An exposed tyrosine, flanked by arginines and nonpolar side chains, marks the binding site on the target, a phycobilisome protein from Cyanophyceae. Against it lies a 67-residue minibinder with three helices. The structures and binding effects described here are all computed, so they are presumably reasonable guesses, but none is a measurement.

Target sequence: MYPEIRAILDDAEERYLRLEEIVALKHHVSSFAQRLQVYEVLRDNEIAIFQPIADQLLVAFPQHKQETIERALKNWLGTLRYCAMAMLLNNPMFLQHRLLEWLTDIIQVHQTQGIDTTLYQFLITRLPEILAEEQMALLQPFLAQVEQAVMGTCSAATVPA

Starting binder: MPKDTDNSELLFEVRLARLLLRLLGDDQRDTVERFIRTVQDFIAFERRVAEGDLRDDFMDRLRRNRQ

Here is the predicted structure of the unmutated complex.
Amino acid sequence: MYPEIRAILDDAEERYLRLEEIVALKHHVSSFAQRLQVYEVLRDNEIAIFQPIADQLLVAFPQHKQETIERALKNWLGTLRYCAMAMLLNNPMFLQHRLLEWLTDIIQVHQTQGIDTTLYQFLITRLPEILAEEQMALLQPFLAQVEQAVMGTCSAATVPA
Amino acid sequence: MPKDTDNSELLFEVRLARLLLRLLGDDQRDTVERFIRTVQDFIAFERRVAEGDLRDDFMDRLRRNRQ
Repeated sequence: MYPEIRAILDDAEERYLRLEEIVALKHHVSSFAQRLQVYEVLRDNEIAIFQPIADQLLVAFPQHKQETIERALKNWLGTLRYCAMAMLLNNPMFLQHRLLEWLTDIIQVHQTQGIDTTLYQFLITRLPEILAEEQMALLQPFLAQVEQAVMGTCSAATVPA
Repeated sequence: MPKDTDNSELLFEVRLARLLLRLLGDDQRDTVERFIRTVQDFIAFERRVAEGDLRDDFMDRLRRNRQ
């Protein structure tokens, strides 16, 4: 996606673009128009997304302090926004370097693997209720990348997506 | 908090989008301009997260919505 477009743009400084390259740039803009719409839905509906998740976590973990549940919610709000930006950019390396290296450290330090795993499951159940199937398909690879990072910090992962 | 990262990667994406805007003409201008604003808004979001402001505001909104 962007690596292919970058190659075309790098060549544009040295020569005129061919018709097929112009068509590729137009397809690229059309592709991120759909991604942009998904990003905007996720950004603009944070409460609608996370309120049911918060309610479910309180039921699932009554033994945990509410402060602990709230910290997880704050972290996952940020995580979702980083996934959305990585999806918009179509750039899994952005997600890896910007968020996931930090996220894996935090999970290990705080020993919250159970809460984070469960929250992820609630999130992947909730998102299809907000997004159409084709919109979920754009986001899914980045959610899977997050899932692998969360499961990698928990050596005995019990329920993958 | 994500590690201290500079904005060079995101600013590069904005530069690419501005070049696209020049090369592709008017029929896709709105989409490209919304993309640019969205990336710039994300940079502001990262600053608010680093400062702690966004996370507290989010939780206050969740508590109000629950009641």

Each candidate makes one substitution in the reference, meaning the best binder so far, and is compared with it.

The first candidate is M1L, in the binder's opening loop, where Met1 forms a backbone hydrogen bond with target Trp102. It scores level with the start, which remains the reference. The leucine rests on target Ile106 instead, apparently an even trade.

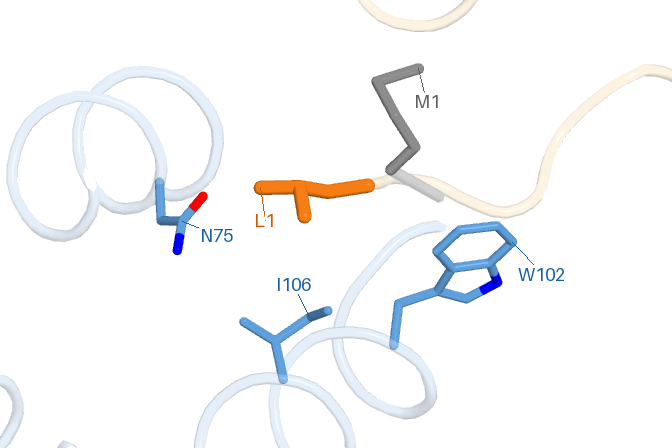
M1L, with the old side chain in gray, the new one in orange, and target Asn75, Trp102 and Ile106 in blue. Dashes in these pictures mark polar contacts in a single prediction; some don't hold up in repeat predictions, and the text doesn't count them.

E13Y replaces a helix 1 glutamate lying against target Leu89. The predicted effect is neutral, and the substitution is set aside. Tyrosine meets the same leucine, so the ring seems to add little.

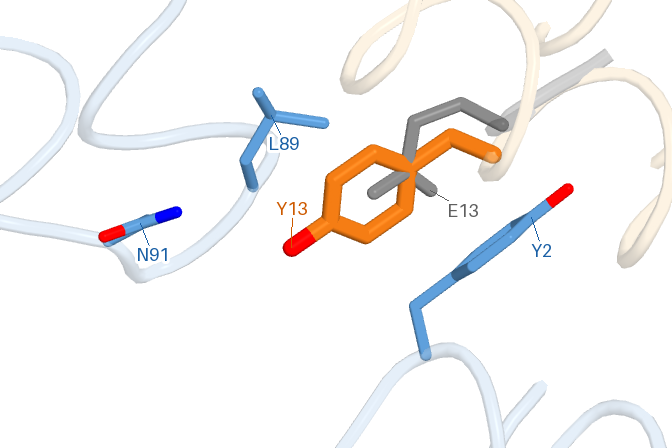
E13Y beside target Tyr2, Leu89 and Asn91.

L54D falls in the loop between helices 2 and 3, where the leucine has no consistent target partner. This candidate is predicted to bind better and becomes the reference. The aspartate only grazes target Lys74, which loses its salt bridge to binder Asp56, while binder Phe45 gains contact with target Tyr82. An acid near a lysine may suit this loop better than an idle hydrophobic group.

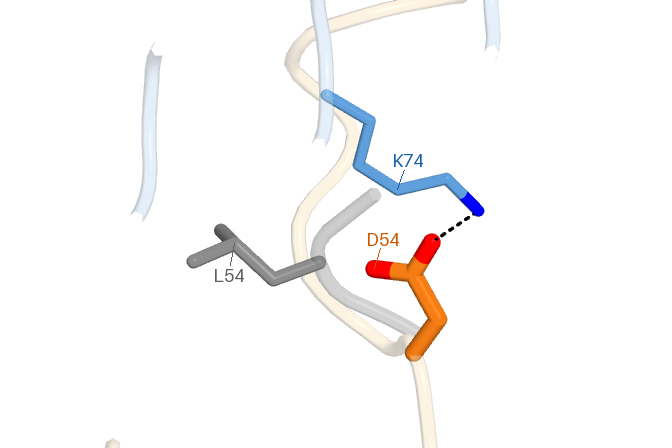
L54D with target Lys74.

In helix 2, V39D changes a valine that sits against target Met85. The candidate scores far below the reference and is dropped. Aspartate finds no lasting partner, and contacts shift along helix 1. The likely cost is stripping water from a charge in a nonpolar spot, with nothing to compensate.

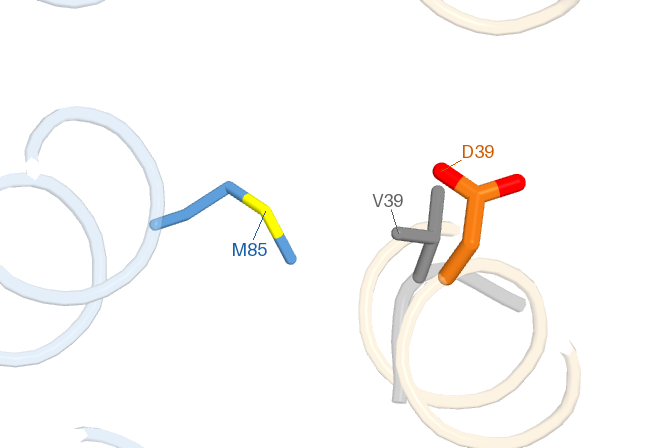
V39D with target Met85.

M1V returns to the binder's first residue, which now leans on target Trp102. Predicted binding is about the same, so methionine stays. Valine also reaches the tryptophan, suggesting that several nonpolar side chains serve equally at this terminus.

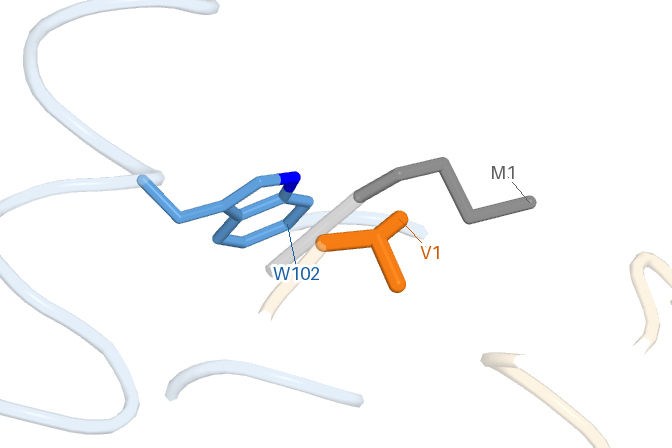
M1V next to target Trp102.

F12E exchanges a helix 1 phenylalanine that lies along target Arg6. The substitution is computed to be favorable and is carried forward. Glutamate has no persistent target contact, but binder Leu16 takes over against Arg6, and binder Arg15 gains a salt bridge to target Asp10. Removing the ring may let these neighbors settle more closely.

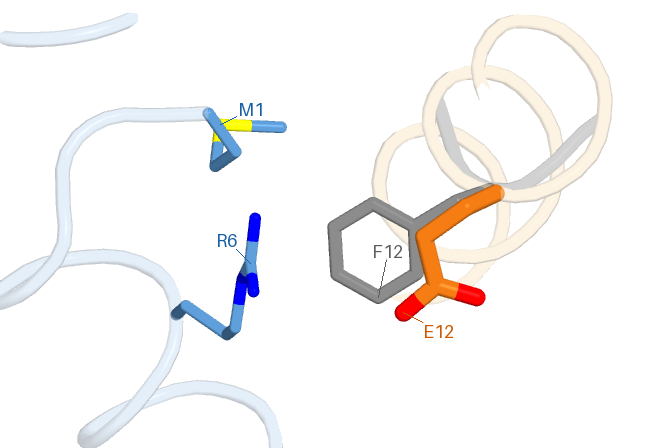
F12E near target Met1 and Arg6.

E46R reverses a charge in helix 2, where the glutamate rests on target Tyr82, hydrogen-bonds to it and pairs with target Arg98. The candidate scores above the reference and replaces it. Arginine keeps both interactions with the tyrosine, though it brings a like charge close to Arg98. Meanwhile binder Asp4 forms a salt bridge with Arg98, and binder Asp6 lies against it. This rearranged loop may outweigh the repulsion; the arginine's own contacts do not explain the gain.

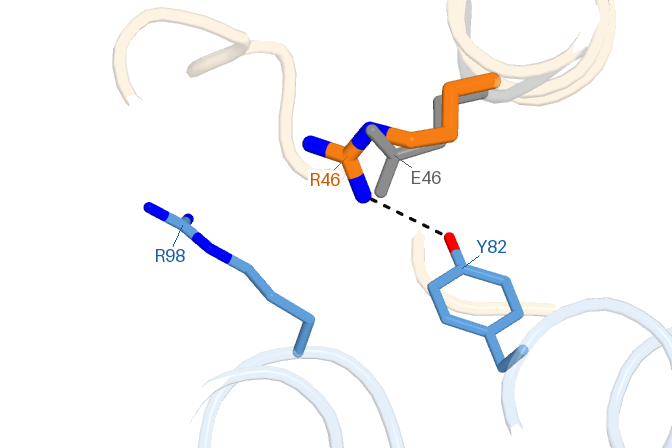
E46R with target Tyr82 and Arg98.

F35K puts lysine in place of a helix 2 ring nestled among target Phe32, Leu88 and Leu89. The computed effect is neutral, and phenylalanine is retained. Lysine holds on to Phe32 alone. Its long hydrocarbon stem may partly stand in for the ring, but it is unclear why losing the leucine contacts costs so little.

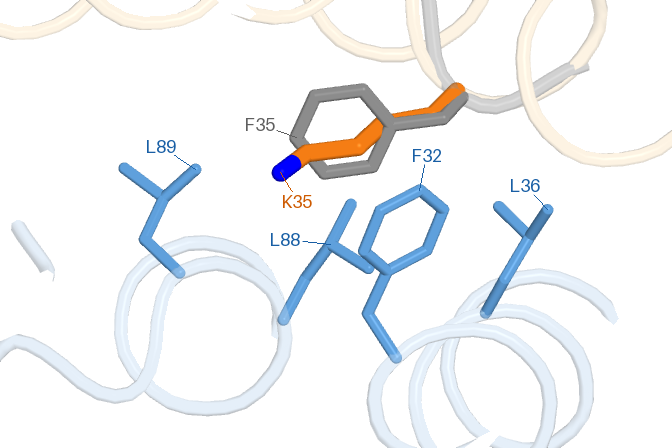
F35K among target Phe32, Leu36, Leu88 and Leu89.

A turn earlier, T31V alters a threonine touching target Val29, Phe32 and Ala33. It scores alongside the reference and is not adopted. The similarly shaped valine meets the same residues, which suggests that the hydroxyl is dispensable.

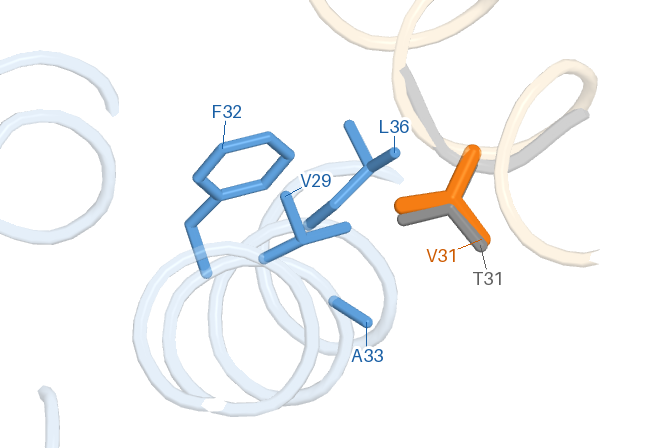
T31V with target Val29, Phe32, Ala33 and Leu36.

F45N concerns the helix 2 phenylalanine that spans target Arg81 and Tyr82. This candidate is predicted to bind worse, so the ring stays. Asparagine merely brushes Arg81 and no longer reaches Tyr82. A small amide probably cannot replace a broad aromatic face here, even with new polar contacts appearing in the binder's loops.

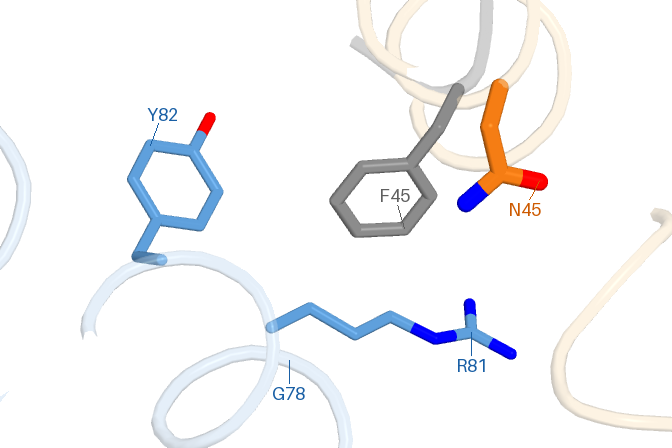
F45N beside target Gly78, Arg81 and Tyr82.

Also in helix 2, T38H enlarges a threonine set against target Leu36 and Tyr39. Predicted binding hardly moves, and the reference stands. Histidine keeps Tyr39 and trades Leu36 for a hydrogen-bonded contact with target Glu40, so gain and loss may cancel.

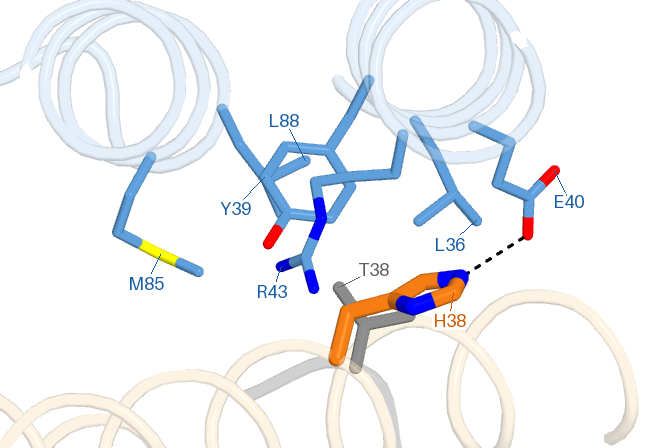
T38H with target residues including Leu36, Tyr39 and Glu40.

Q28I lies in the loop after helix 1, where glutamine touches target Lys26 and Val29 and hydrogen-bonds to the Lys26 backbone. The predicted effect is negative, and glutamine is kept. Isoleucine contacts only Val29. Its side chain cannot make the hydrogen bond, which probably helps fasten this loop to the target.

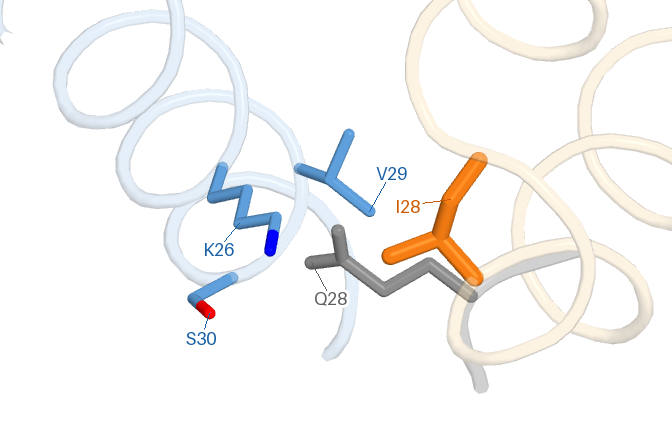
Q28I near target Lys26, Val29 and Ser30.

E51A trims a glutamate late in helix 2 that has no regular contact with the target. The candidate scores about even and is not taken further. Alanine finds no partner either, as expected for a position outside the interface.

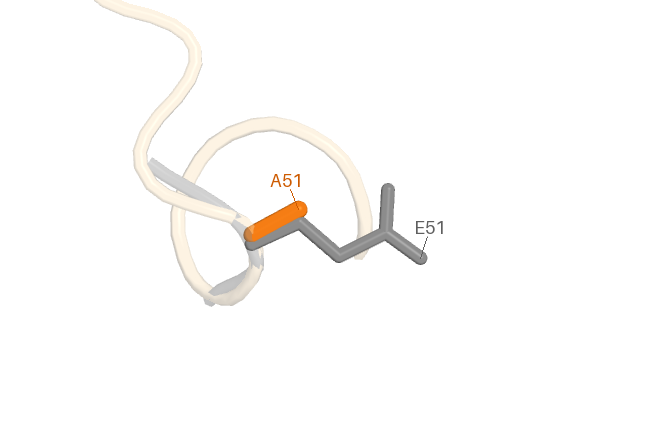
E51A, with no target residue near enough to draw.

In helix 3, R63Y replaces an arginine salt-bridged to target Glu70. The substitution is computed to be neutral, leaving the reference as it is. Tyrosine hydrogen-bonds to target Gln66 and Glu70, plausibly swapping one adequate polar arrangement for another.

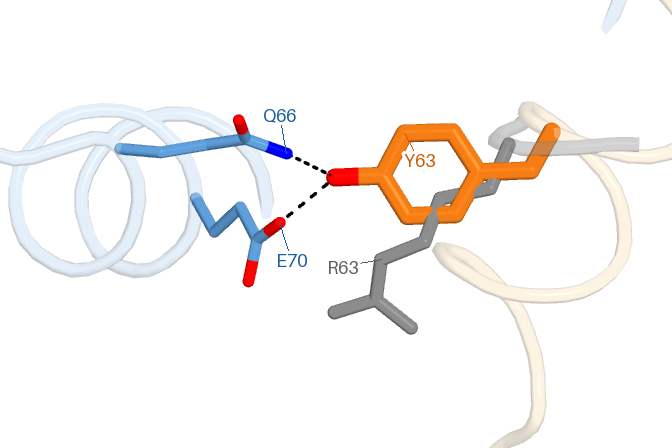
R63Y with target Gln66 and Glu70.

E13A revisits binder Glu13, which by now touches target Met1 and Leu89 and hydrogen-bonds to that methionine's backbone. No clear change in binding is predicted, and glutamate remains. Alanine only skims both residues. Since tyrosine is also tolerated here, this side chain probably contributes little.

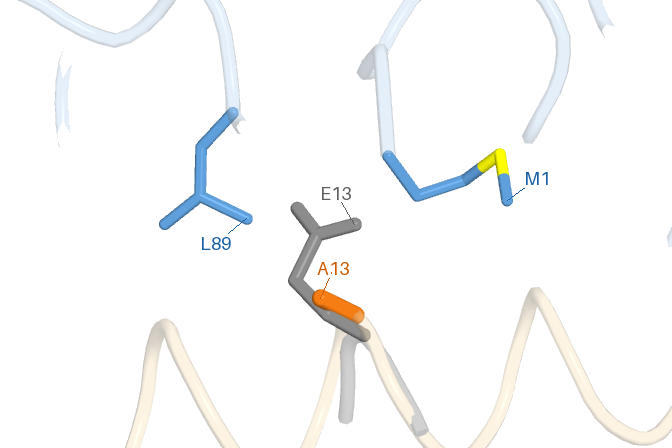
E13A beside target Met1 and Leu89.

L62F enlarges a helix 3 leucine seated against target Ile47, Phe50 and Gln51. It scores on a par with the reference and is not kept. The ring meets target Ala54, Leu58, Glu70 and Leu73 instead, apparently finding a different but comparable resting place.

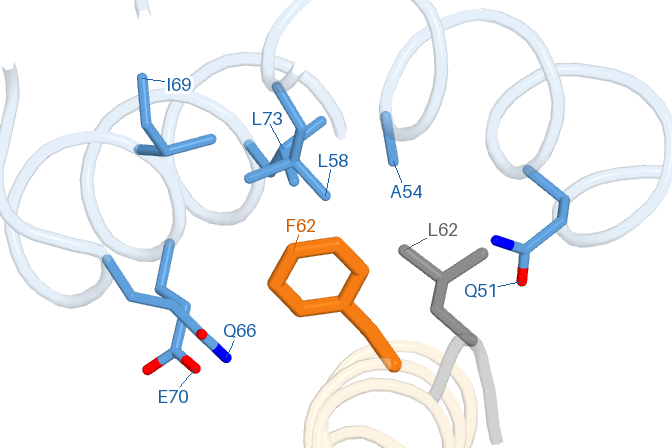
L62F among target residues including Gln51, Ala54, Leu58, Glu70 and Leu73.

The best design overall is the E46R candidate, which also carries L54D and F12E. It is predicted to bind far better than the start, and its interface is modelled with confidence.

Final binder: MPKDTDNSELLEEVRLARLLLRLLGDDQRDTVERFIRTVQDFIAFRRRVAEGDDRDDFMDRLRRNRQ

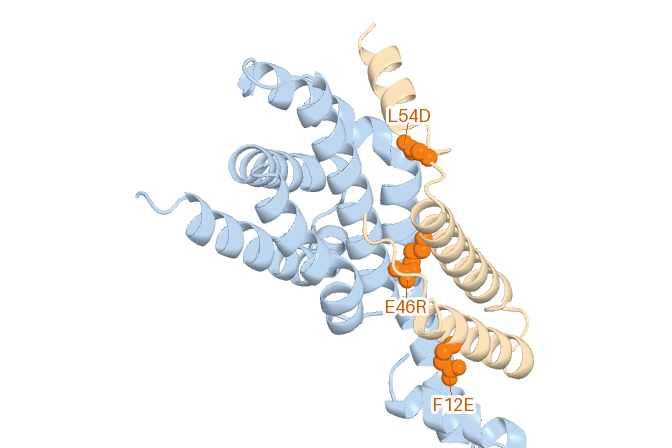
The whole final complex, with the target pale blue, the binder pale orange, and the side chains changed by F12E, E46R and L54D as orange spheres.

The predictions favor a binder whose second helix presents nonpolar side chains to target Arg81, Tyr82 and Met85. The clearest preferences are a compact hydrophobic residue at binder position 39 and a broad one such as phenylalanine at 45, along with a side chain at 28 that can hydrogen-bond to the target backbone. Binder Phe42, the helix 1 leucines, and Phe58 and Met59 in helix 3 extend the modelled interface, though no substitution tests them.

Around that core, the predictions favor glutamate at binder position 12, aspartate at 54 near target Lys74, and arginine at 46 against target Tyr82, with binder acids attending to target Arg98. Binder positions 1, 13, 31, 35, 38, 51, 62 and 63 tolerate the alternatives tried. The things to avoid are a small polar residue at 45, a purely nonpolar side chain at 28 and, above all, an acid at 39 facing target Met85.